The starting design is an antibody Fv set against an acyl carrier protein from Streptomycetaceae, with loops from both its heavy and light chains resting on the target's helices and connecting loops.

Target sequence: MTDTYDVIRSVLTTTFRIPDDEISPERTLEQLELDSLALAEFALILQERLEVRVDEEHATRATTLAQVTEHLDTLRAQSVTTP

Starting design: VH: EVQLVESGGGLVQPGGSLRLSCAASGFTFGLILINWVRQAPGKGLEWVGEIRKLGRRVTTHYAESVKGRFTISRDDSKNSLYLQMNSLKTEDTAVYYCARLGPYSSPGGGPDHRDVPWGQGTTVTVSS VL: DIVMTQTPLSLSVTPGQPASISCKSSQSLLQYSPFEELNWVLQKPGQSPQRLIYEVSNRASGVPDRFSGSGSGTDFTLKISRVEAEDVGVYYCMQTLKLTTFGQGTKLEIK

A model of the two together, with the target as the first chain:
Amino acid sequence: MTDTYDVIRSVLTTTFRIPDDEISPERTLEQLELDSLALAEFALILQERLEVRVDEEHATRATTLAQVTEHLDTLRAQSVTTP
Amino acid sequence: EVQLVESGGGLVQPGGSLRLSCAASGFTFGLILINWVRQAPGKGLEWVGEIRKLGRRVTTHYAESVKGRFTISRDDSKNSLYLQMNSLKTEDTAVYYCARLGPYSSPGGGPDHRDVPWGQGTTVTVSS
Amino acid sequence: DIVMTQTPLSLSVTPGQPASISCKSSQSLLQYSPFEELNWVLQKPGQSPQRLIYEVSNRASGVPDRFSGSGSGTDFTLKISRVEAEDVGVYYCMQTLKLTTFGQGTKLEIK
């Protein structure tokens, strides 16, 4: 299972072209300077890549990438059946 | 119905300037990473540059062969982007395309934003 | 910075026979992302390029299933199981993980 934070980081750096040195678990969504359209597209990409359904109520401008990771990890665990 | 249309090509002398346009229809650029790609007569595809607008973030990158001479810009009100070409050289002679190349998961404005067709291109000839 | 190298640069194939094109990257594409942005594009004579394969192995809409992509890391392959006259053109691999780079192109001809 691909690490959730690695997926988040790769989407931000490769797809969104955000400089790597601006990305860390402590960064908030506001600090990344993503507007509401960008955040909506970020969520859609993560839903596709992680094969989860993302609830629009879980994130705010103060949400950190660590908190996004934790939430998505929970969603991924809920969608997994016995291997 | 989804298309990219390049325009503004023509004949120009070395040292001259030309501005190319790329208009989107059937979708909006929004957050999409858009590229300029060129193909000299009888040659392969060569990446020229990219532009991305992410809220207040606007980033551009250019191939070394055009850096300092070419500038990419975007006008969201016209759903268009532009390639300003200055100090043109004979080796800049090519068909110029605007294209959505990837990353494939790049955000877009529509349900099937992954497969935007390449336009027909616009021809730039730099000759005396 | 990522150099894409295609082999062969020219290919002449009898109709109905298979064809295979290799693309090697100077750096592993897995180094930057678990999702390899390796694509294949076809330019038919007198036409604009069109996407064939995205993310190594996924066919673009409308692309026949005789086209397949495979590979990982630095080594990638495009295969055509049965070449048809309409497949004539120049095939490019490209990576879009970093600043886009294209292979040199492989010209496919029918003999």

Residues are numbered sequentially along each chain, not by an antibody scheme. Every structure and every change in binding described here comes from computation, not measurement.

Heavy L54 lies on a hydrophobic patch formed by target F16, I18 and L34, while heavy L31 covers target L37, A38 and E41. Salt bridges join heavy E50 to target R17, heavy R57 to target E22, and light E37 and E55 to target R49. The backbone of light L97 and K98 also hydrogen-bonds to target R17. Each mutant is built on the incumbent, the best design so far.

## Mutant 1: light Y32F and L97A

With light Y32F in CDR-L1 and light L97A in CDR-L3, predicted binding is stronger. Without its hydroxyl, the ring at light 32 still brushes target S10 and now T14 too. Light A97 only grazes target T14 and R17, lacking the leucine's backbone hydrogen bond in this model, though the bond reappears in a later one. These faint contacts do not explain the gain. Both edits are carried forward.

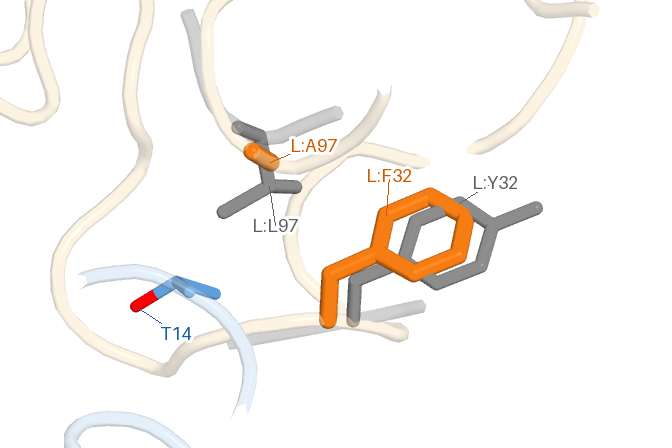
Light L97A and Y32F near target T14, with old side chains gray, new ones orange and target residues blue. These views use one predicted model apiece and draw its polar contacts as dashes; only those that persist from model to model count as bonds in the text.

## Mutant 2: heavy R52M, light F35Y

Heavy R52M in CDR-H2 and light F35Y in CDR-L1 make a better predicted binder. The methionine rests on target F16 as the arginine did, and the tyrosine keeps the phenylalanine's place against target V7 and R49. An uncharged side chain may suit the aromatic F16, and a hydroxyl may suit the polar R49, but the contributions cannot be separated. This becomes the incumbent.

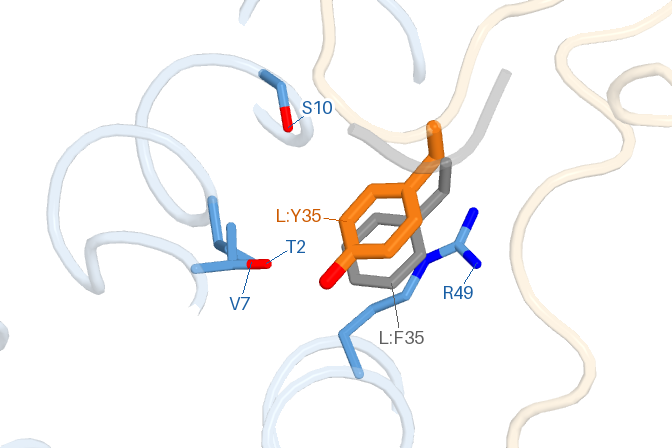
Light F35Y with target T2, V7, S10 and R49.

## Mutant 3: heavy G108M and D112E

Two CDR-H3 edits, heavy G108M and D112E, leave predicted affinity about level. The glycine skimmed target E48, whereas the methionine lies against target L37 and E41. Heavy D112 sat near the like charge of target E41, and its replacement makes no lasting contact. Both changes look favorable, but light T96 loses a backbone hydrogen bond to target R17, perhaps offsetting them. The incumbent stays.

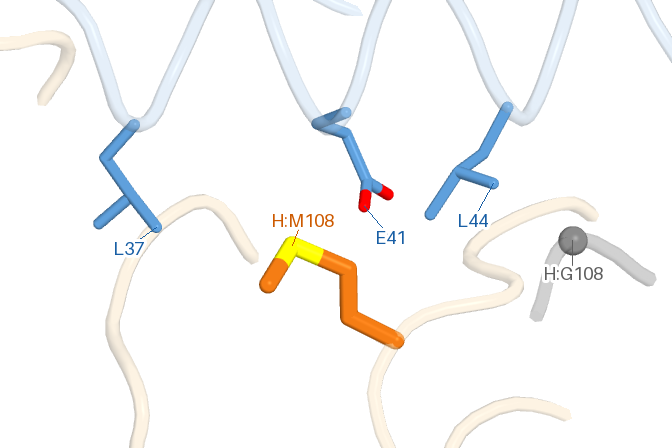
Heavy G108M with target L37, E41 and L44, the old binder laid onto the new pose.

## Mutant 4: heavy L54V and R114F

Predicted binding is essentially unchanged by heavy L54V in CDR-H2 and heavy R114F in CDR-H3. The leucine spanned target F16, I18, L34 and A38, but the shorter valine reaches only F16. Heavy 114 has no stable contact in either form. Heavy M52 gains contact with target R17, while light T96 and A97 lose their backbone bonds to it. The contacts leave unclear why these losses cost so little. Neither edit is kept.

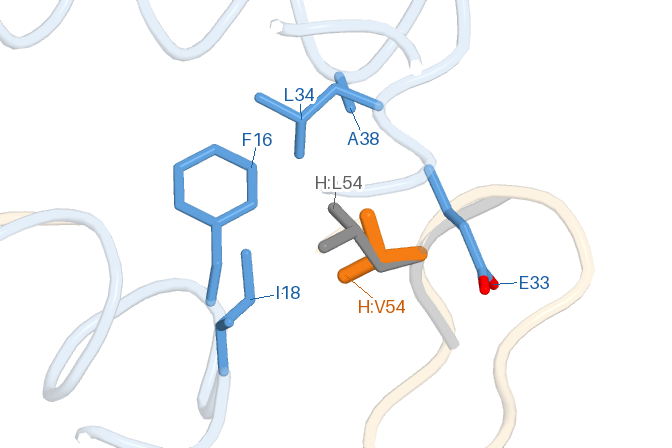
Heavy L54V with target F16, I18, L34 and A38.

## Mutant 5: light P34T and A97Y

When light P34T in CDR-L1 joins light A97Y, predicted affinity falls sharply. The threonine keeps the proline's contact with target T2 and adds V7. The tyrosine merely brushes target T14 and R17, and the backbone bonds from light 97 and K98 to R17 disappear. Heavy L54 also slips off target A38. A bulky ring may unsettle CDR-L3, though losing the rigid proline could matter too. Both edits are dropped.

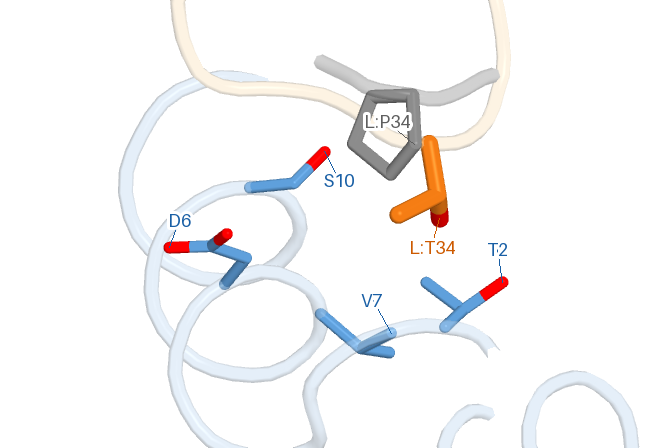
Light P34T with target T2, D6, V7 and S10.

## Mutant 6: heavy L54K and G110A

Heavy L54K with heavy G110A in CDR-H3 is far inferior by the score. The lysine still lies along target F16, I18 and L34 and bonds to the backbone of L32, but it leaves A38. Heavy 110 has no settled contact before or after. Light T96, A97 and K98 all lose their backbone bonds to target R17. Placing a charge on a hydrophobic patch plausibly costs more than the new bond repays. The incumbent stands.

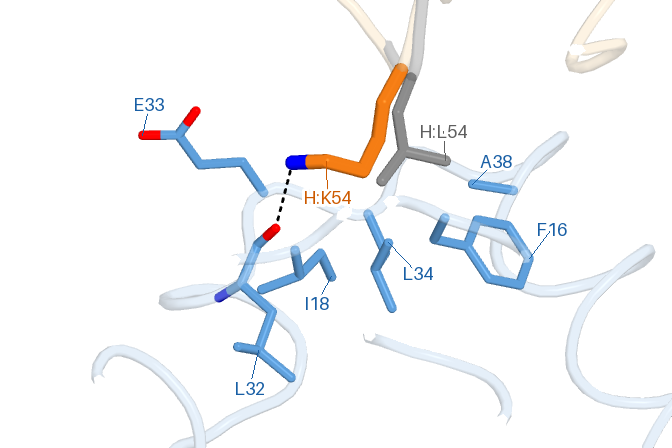
Heavy L54K with target F16, I18, L32, L34 and A38.

## Mutant 7: heavy L54V, light A97R

Pairing heavy L54V with light A97R gives weaker predicted binding. The valine again reaches only target F16, although heavy L31 and M52 pick up contacts with target F16 and R17, respectively. The new arginine leans on target T14, and light 96 through 98 lose their backbone bonds to target R17. Since the valine was tolerated in mutant 4, suspicion falls on the arginine, which brings bulk and like charge near R17. The pair is set aside.

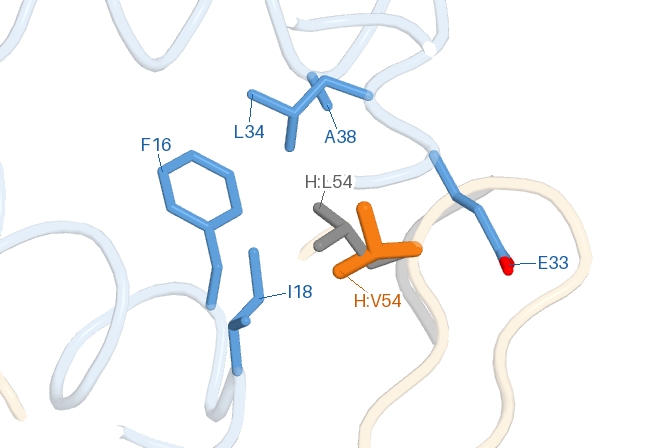
Heavy L54V beside target F16, I18, E33, L34 and A38.

## Mutant 8: heavy P103A, light F32Y

Heavy P103A in CDR-H3 and the reversion light F32Y are together expected neither to help nor to hurt. The alanine gives up the proline's contact with target T14 and T15, while either ring at light 32 only skims target R9, S10, T13 and T14. Light E37 gains a hydrogen bond to target T14, and light A97 loses its bond to target R17. Neither edited position seems decisive, unless their effects cancel. The incumbent is retained.

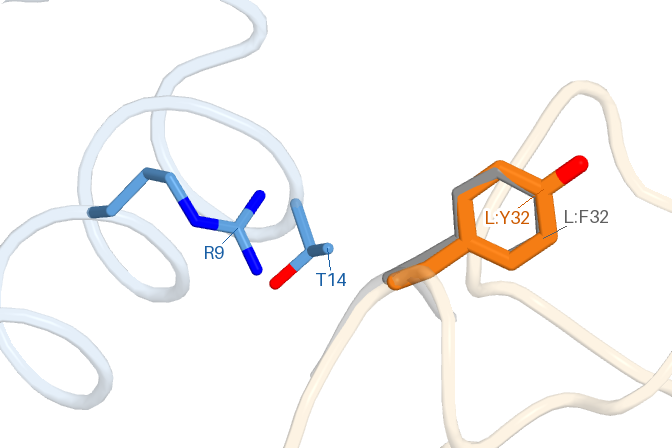
Light F32Y with target R9 and T14.

## Mutant 9: heavy P103Q, light Y35S

The mutant carrying heavy P103Q and light Y35S is a much poorer predicted binder. The glutamine only grazes target T15, where the proline covered T14 and T15. The serine leaves target V7 and scarcely reaches R49, and light E55 loses its salt bridge to R49. New contacts elsewhere, at target R17 and S10, apparently fail to compensate. Because removing the proline was tolerated before, the missing aromatic ring is the likelier cause. Neither edit survives.

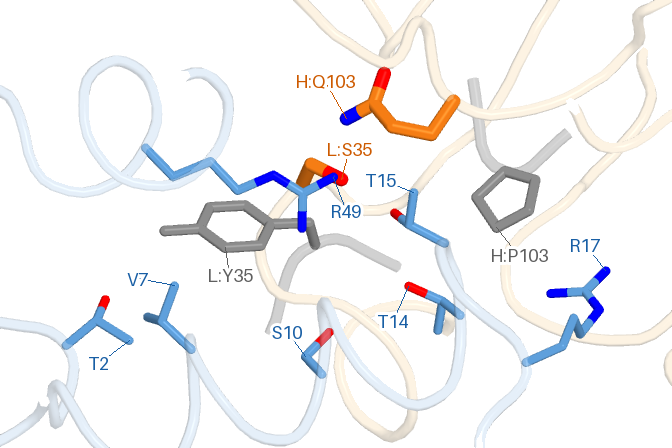
Light Y35S and heavy P103Q with target V7, T14, T15 and R49.

## Mutant 10: heavy R57H, light A97E

Predicted binding is much weaker after heavy R57H in CDR-H2 and light A97E. The arginine bridged to target E22 and bonded to the backbone of L32; the shorter, largely neutral histidine engages target E33 instead. The glutamate forms no salt bridge with target R17, and light 96 and 97 lose their backbone bonds to it. A nearby opposite charge does not guarantee a pairing. Either edit could be responsible, and both are discarded.

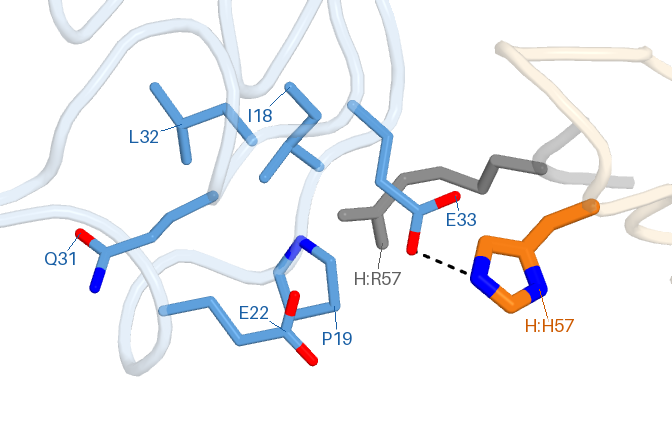
Heavy R57H with target E22, L32 and E33.

## Mutant 11: heavy P107R, light T100Q

Heavy P107R in CDR-H3 and light T100Q in CDR-L3 roughly tie with the incumbent by the score. Heavy 107 trades a glancing contact with target E48 for one with E41, forming no salt bridge, and light 100 stays at the fringe of target R17. Heavy Y104 gains contacts with target I45, E48 and R49, while light K98 loses its bond to R17. These changes may balance, and the incumbent remains.

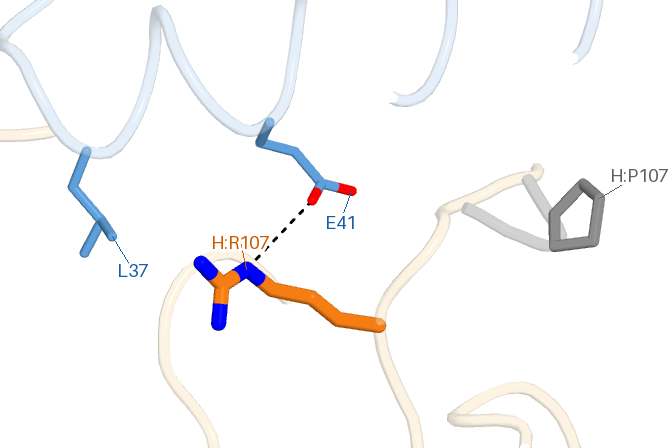
Heavy P107R with target L37 and E41, the old binder laid onto the new pose.

## Mutant 12: heavy L54F, light T100P

With heavy L54F and light T100P, predicted affinity rises. The phenylalanine covers target F16, I18, L34 and A38, as the leucine did, and its broader ring may fill that patch more fully. The proline, like the threonine, hardly meets target R17, but it could stiffen CDR-L3. The gain comes although light T96 and A97 lose their backbone bonds to R17, so those bonds alone seem unlikely to explain earlier setbacks. Both edits enter the incumbent.

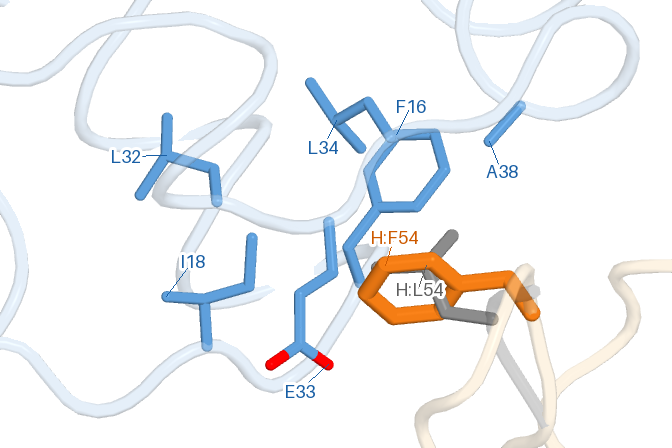
Heavy L54F with target F16, I18, L34 and A38.

## Mutant 13: heavy G108P, light E55D

Together, heavy G108P and light E55D in CDR-L2 are expected to hurt binding. Heavy 108 has no persistent contact either way, and the aspartate preserves the salt bridge to target R49. Heavy P103 leaves target T14, while heavy S105 and R114 engage target E48. The contacts offer no clear cause, though the proline may constrain CDR-H3 or the shorter acid may pair less comfortably. The incumbent holds.

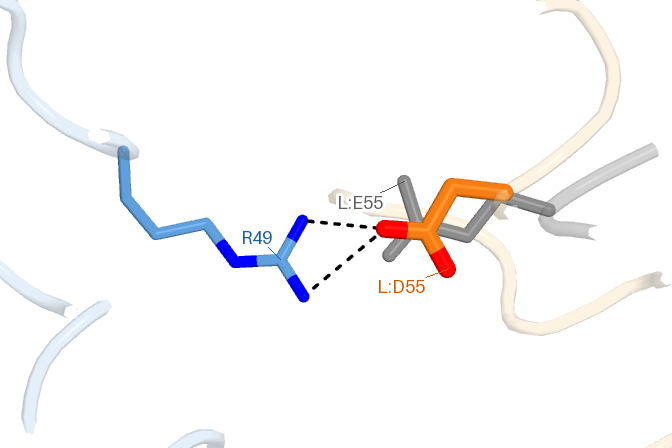
Light E55D with target R49.

## Mutant 14: heavy M52G, light E55I

Heavy M52G and light E55I send predicted affinity steeply down. The glycine has no side chain to replace the methionine against target F16 and R17, and the isoleucine cannot keep the salt bridge to target R49. The pose shifts, and despite some new hydrogen bonds, heavy F54 comes off target I18 and L34. Removing a support from each chain probably lets the binder slide. Neither edit is adopted.

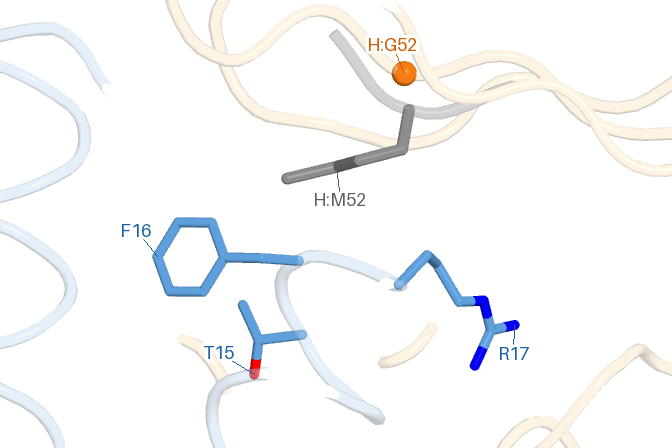
Heavy M52G with target T15, F16 and R17.

## Mutant 15: heavy R57F, light K98D

Combining heavy R57F with light K98D in CDR-L3 yields a far poorer predicted binder. The incumbent's arginine pairs with target E22 and E33 and bonds to the backbone of L32. The phenylalanine rests on target I18, P19 and E22 but supplies none of those polar links. Light 98 also loses its backbone bond to target R17. Both edits make the binder more negative, which may suit this acidic target poorly, and both are dropped.

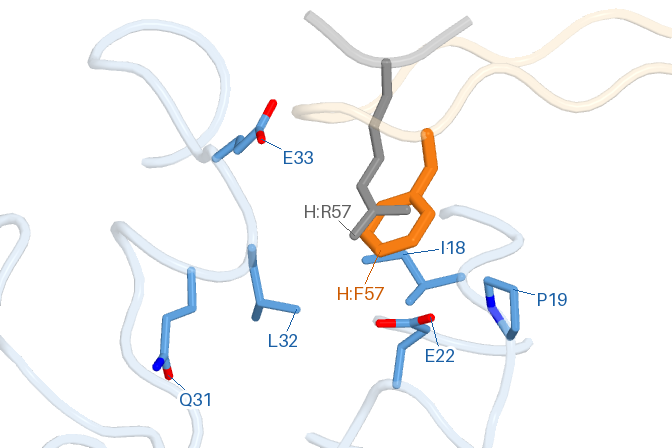
Heavy R57F with target I18, P19, E22, L32 and E33.

## Mutant 16: heavy R57T and P103H

By the score, heavy R57T with heavy P103H is greatly inferior. The model cannot place this mutant reliably, so there are no new contacts to read. Threonine lacks the charge and reach that let the arginine pair with target E22 and E33, a plausible cause, though replacing the proline that lay on target T14 and T15 may contribute. The incumbent is unchanged.

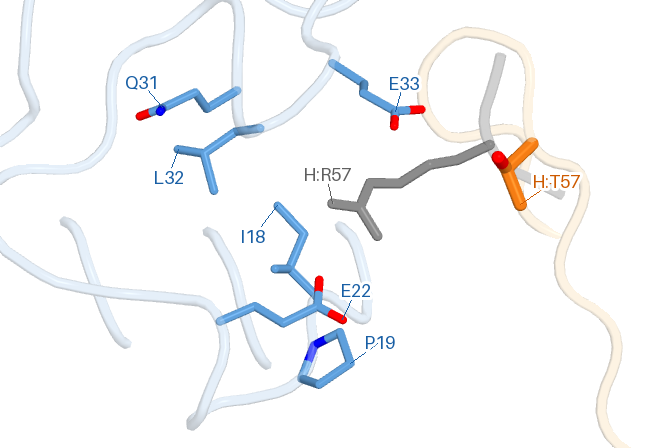
Heavy R57T with target E22, L32 and E33.

## Mutant 17: light E55W and A97H

Light E55W and A97H leave predicted binding far weaker. The tryptophan forfeits the salt bridge to target R49 and finds no stable contact, while the histidine brushes target T14 much as the alanine did. Heavy R57 also loses its bridge to target E33. The missing acid echoes mutant 14, but added bulk at light 97 may share the blame. Neither edit is kept.

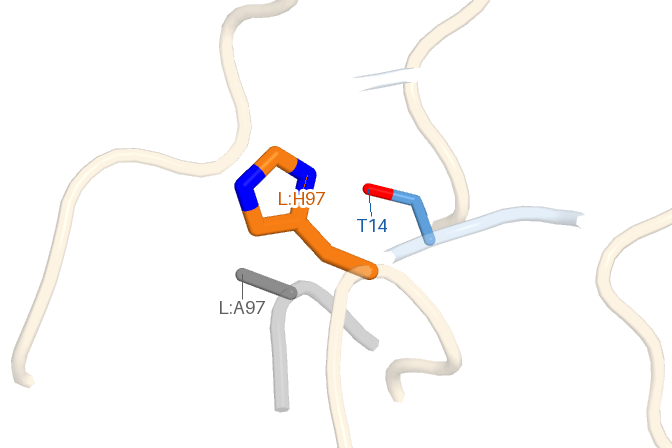
Light A97H with target T14.

## The resulting design

The best design overall is mutant 12, carrying heavy R52M and L54F with light Y32F, F35Y, L97A and T100P. Its predicted binding is far stronger than the starting design's, and its interface is modelled with moderate confidence.

Final design: VH: EVQLVESGGGLVQPGGSLRLSCAASGFTFGLILINWVRQAPGKGLEWVGEIMKFGRRVTTHYAESVKGRFTISRDDSKNSLYLQMNSLKTEDTAVYYCARLGPYSSPGGGPDHRDVPWGQGTTVTVSS VL: DIVMTQTPLSLSVTPGQPASISCKSSQSLLQFSPYEELNWVLQKPGQSPQRLIYEVSNRASGVPDRFSGSGSGTDFTLKISRVEAEDVGVYYCMQTAKLPTFGQGTKLEIK

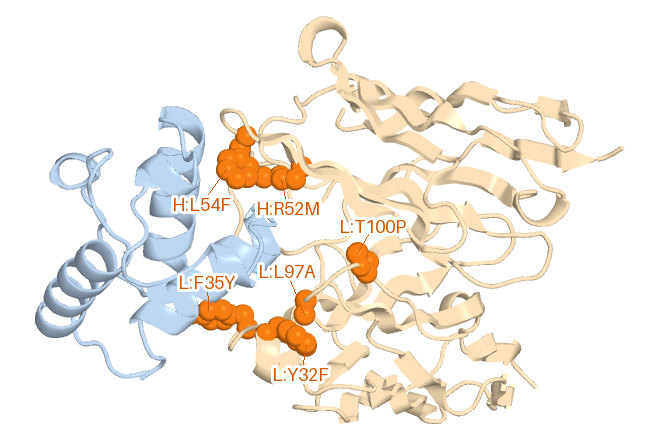
The whole final complex, with the target pale blue, the binder pale orange and side chains that differ from the start as orange spheres.

Because edits came in pairs, preferences at single positions remain inferences. The predictions favor a large hydrophobic residue at heavy 54, with phenylalanine covering target F16, I18, L34 and A38, supported by methionine at heavy 52. They also favor arginine at heavy 57 for target E22 and E33, glutamate at light 55 for target R49, and an aromatic ring at light 35 against target V7 and R49. Near target R17, they favor a small residue at light 97. Heavy L31, L33 and E50 and light E37 add packing and salt bridges, but were never varied.

Extra contacts from CDR-H3 bring no clear predicted benefit. The changes to avoid, by these predictions, are a positive charge at heavy 54, bulk or charge at light 97, stripping down the side chain at heavy 52 or light 35, and above all giving up the salt bridges of heavy R57 and light E55.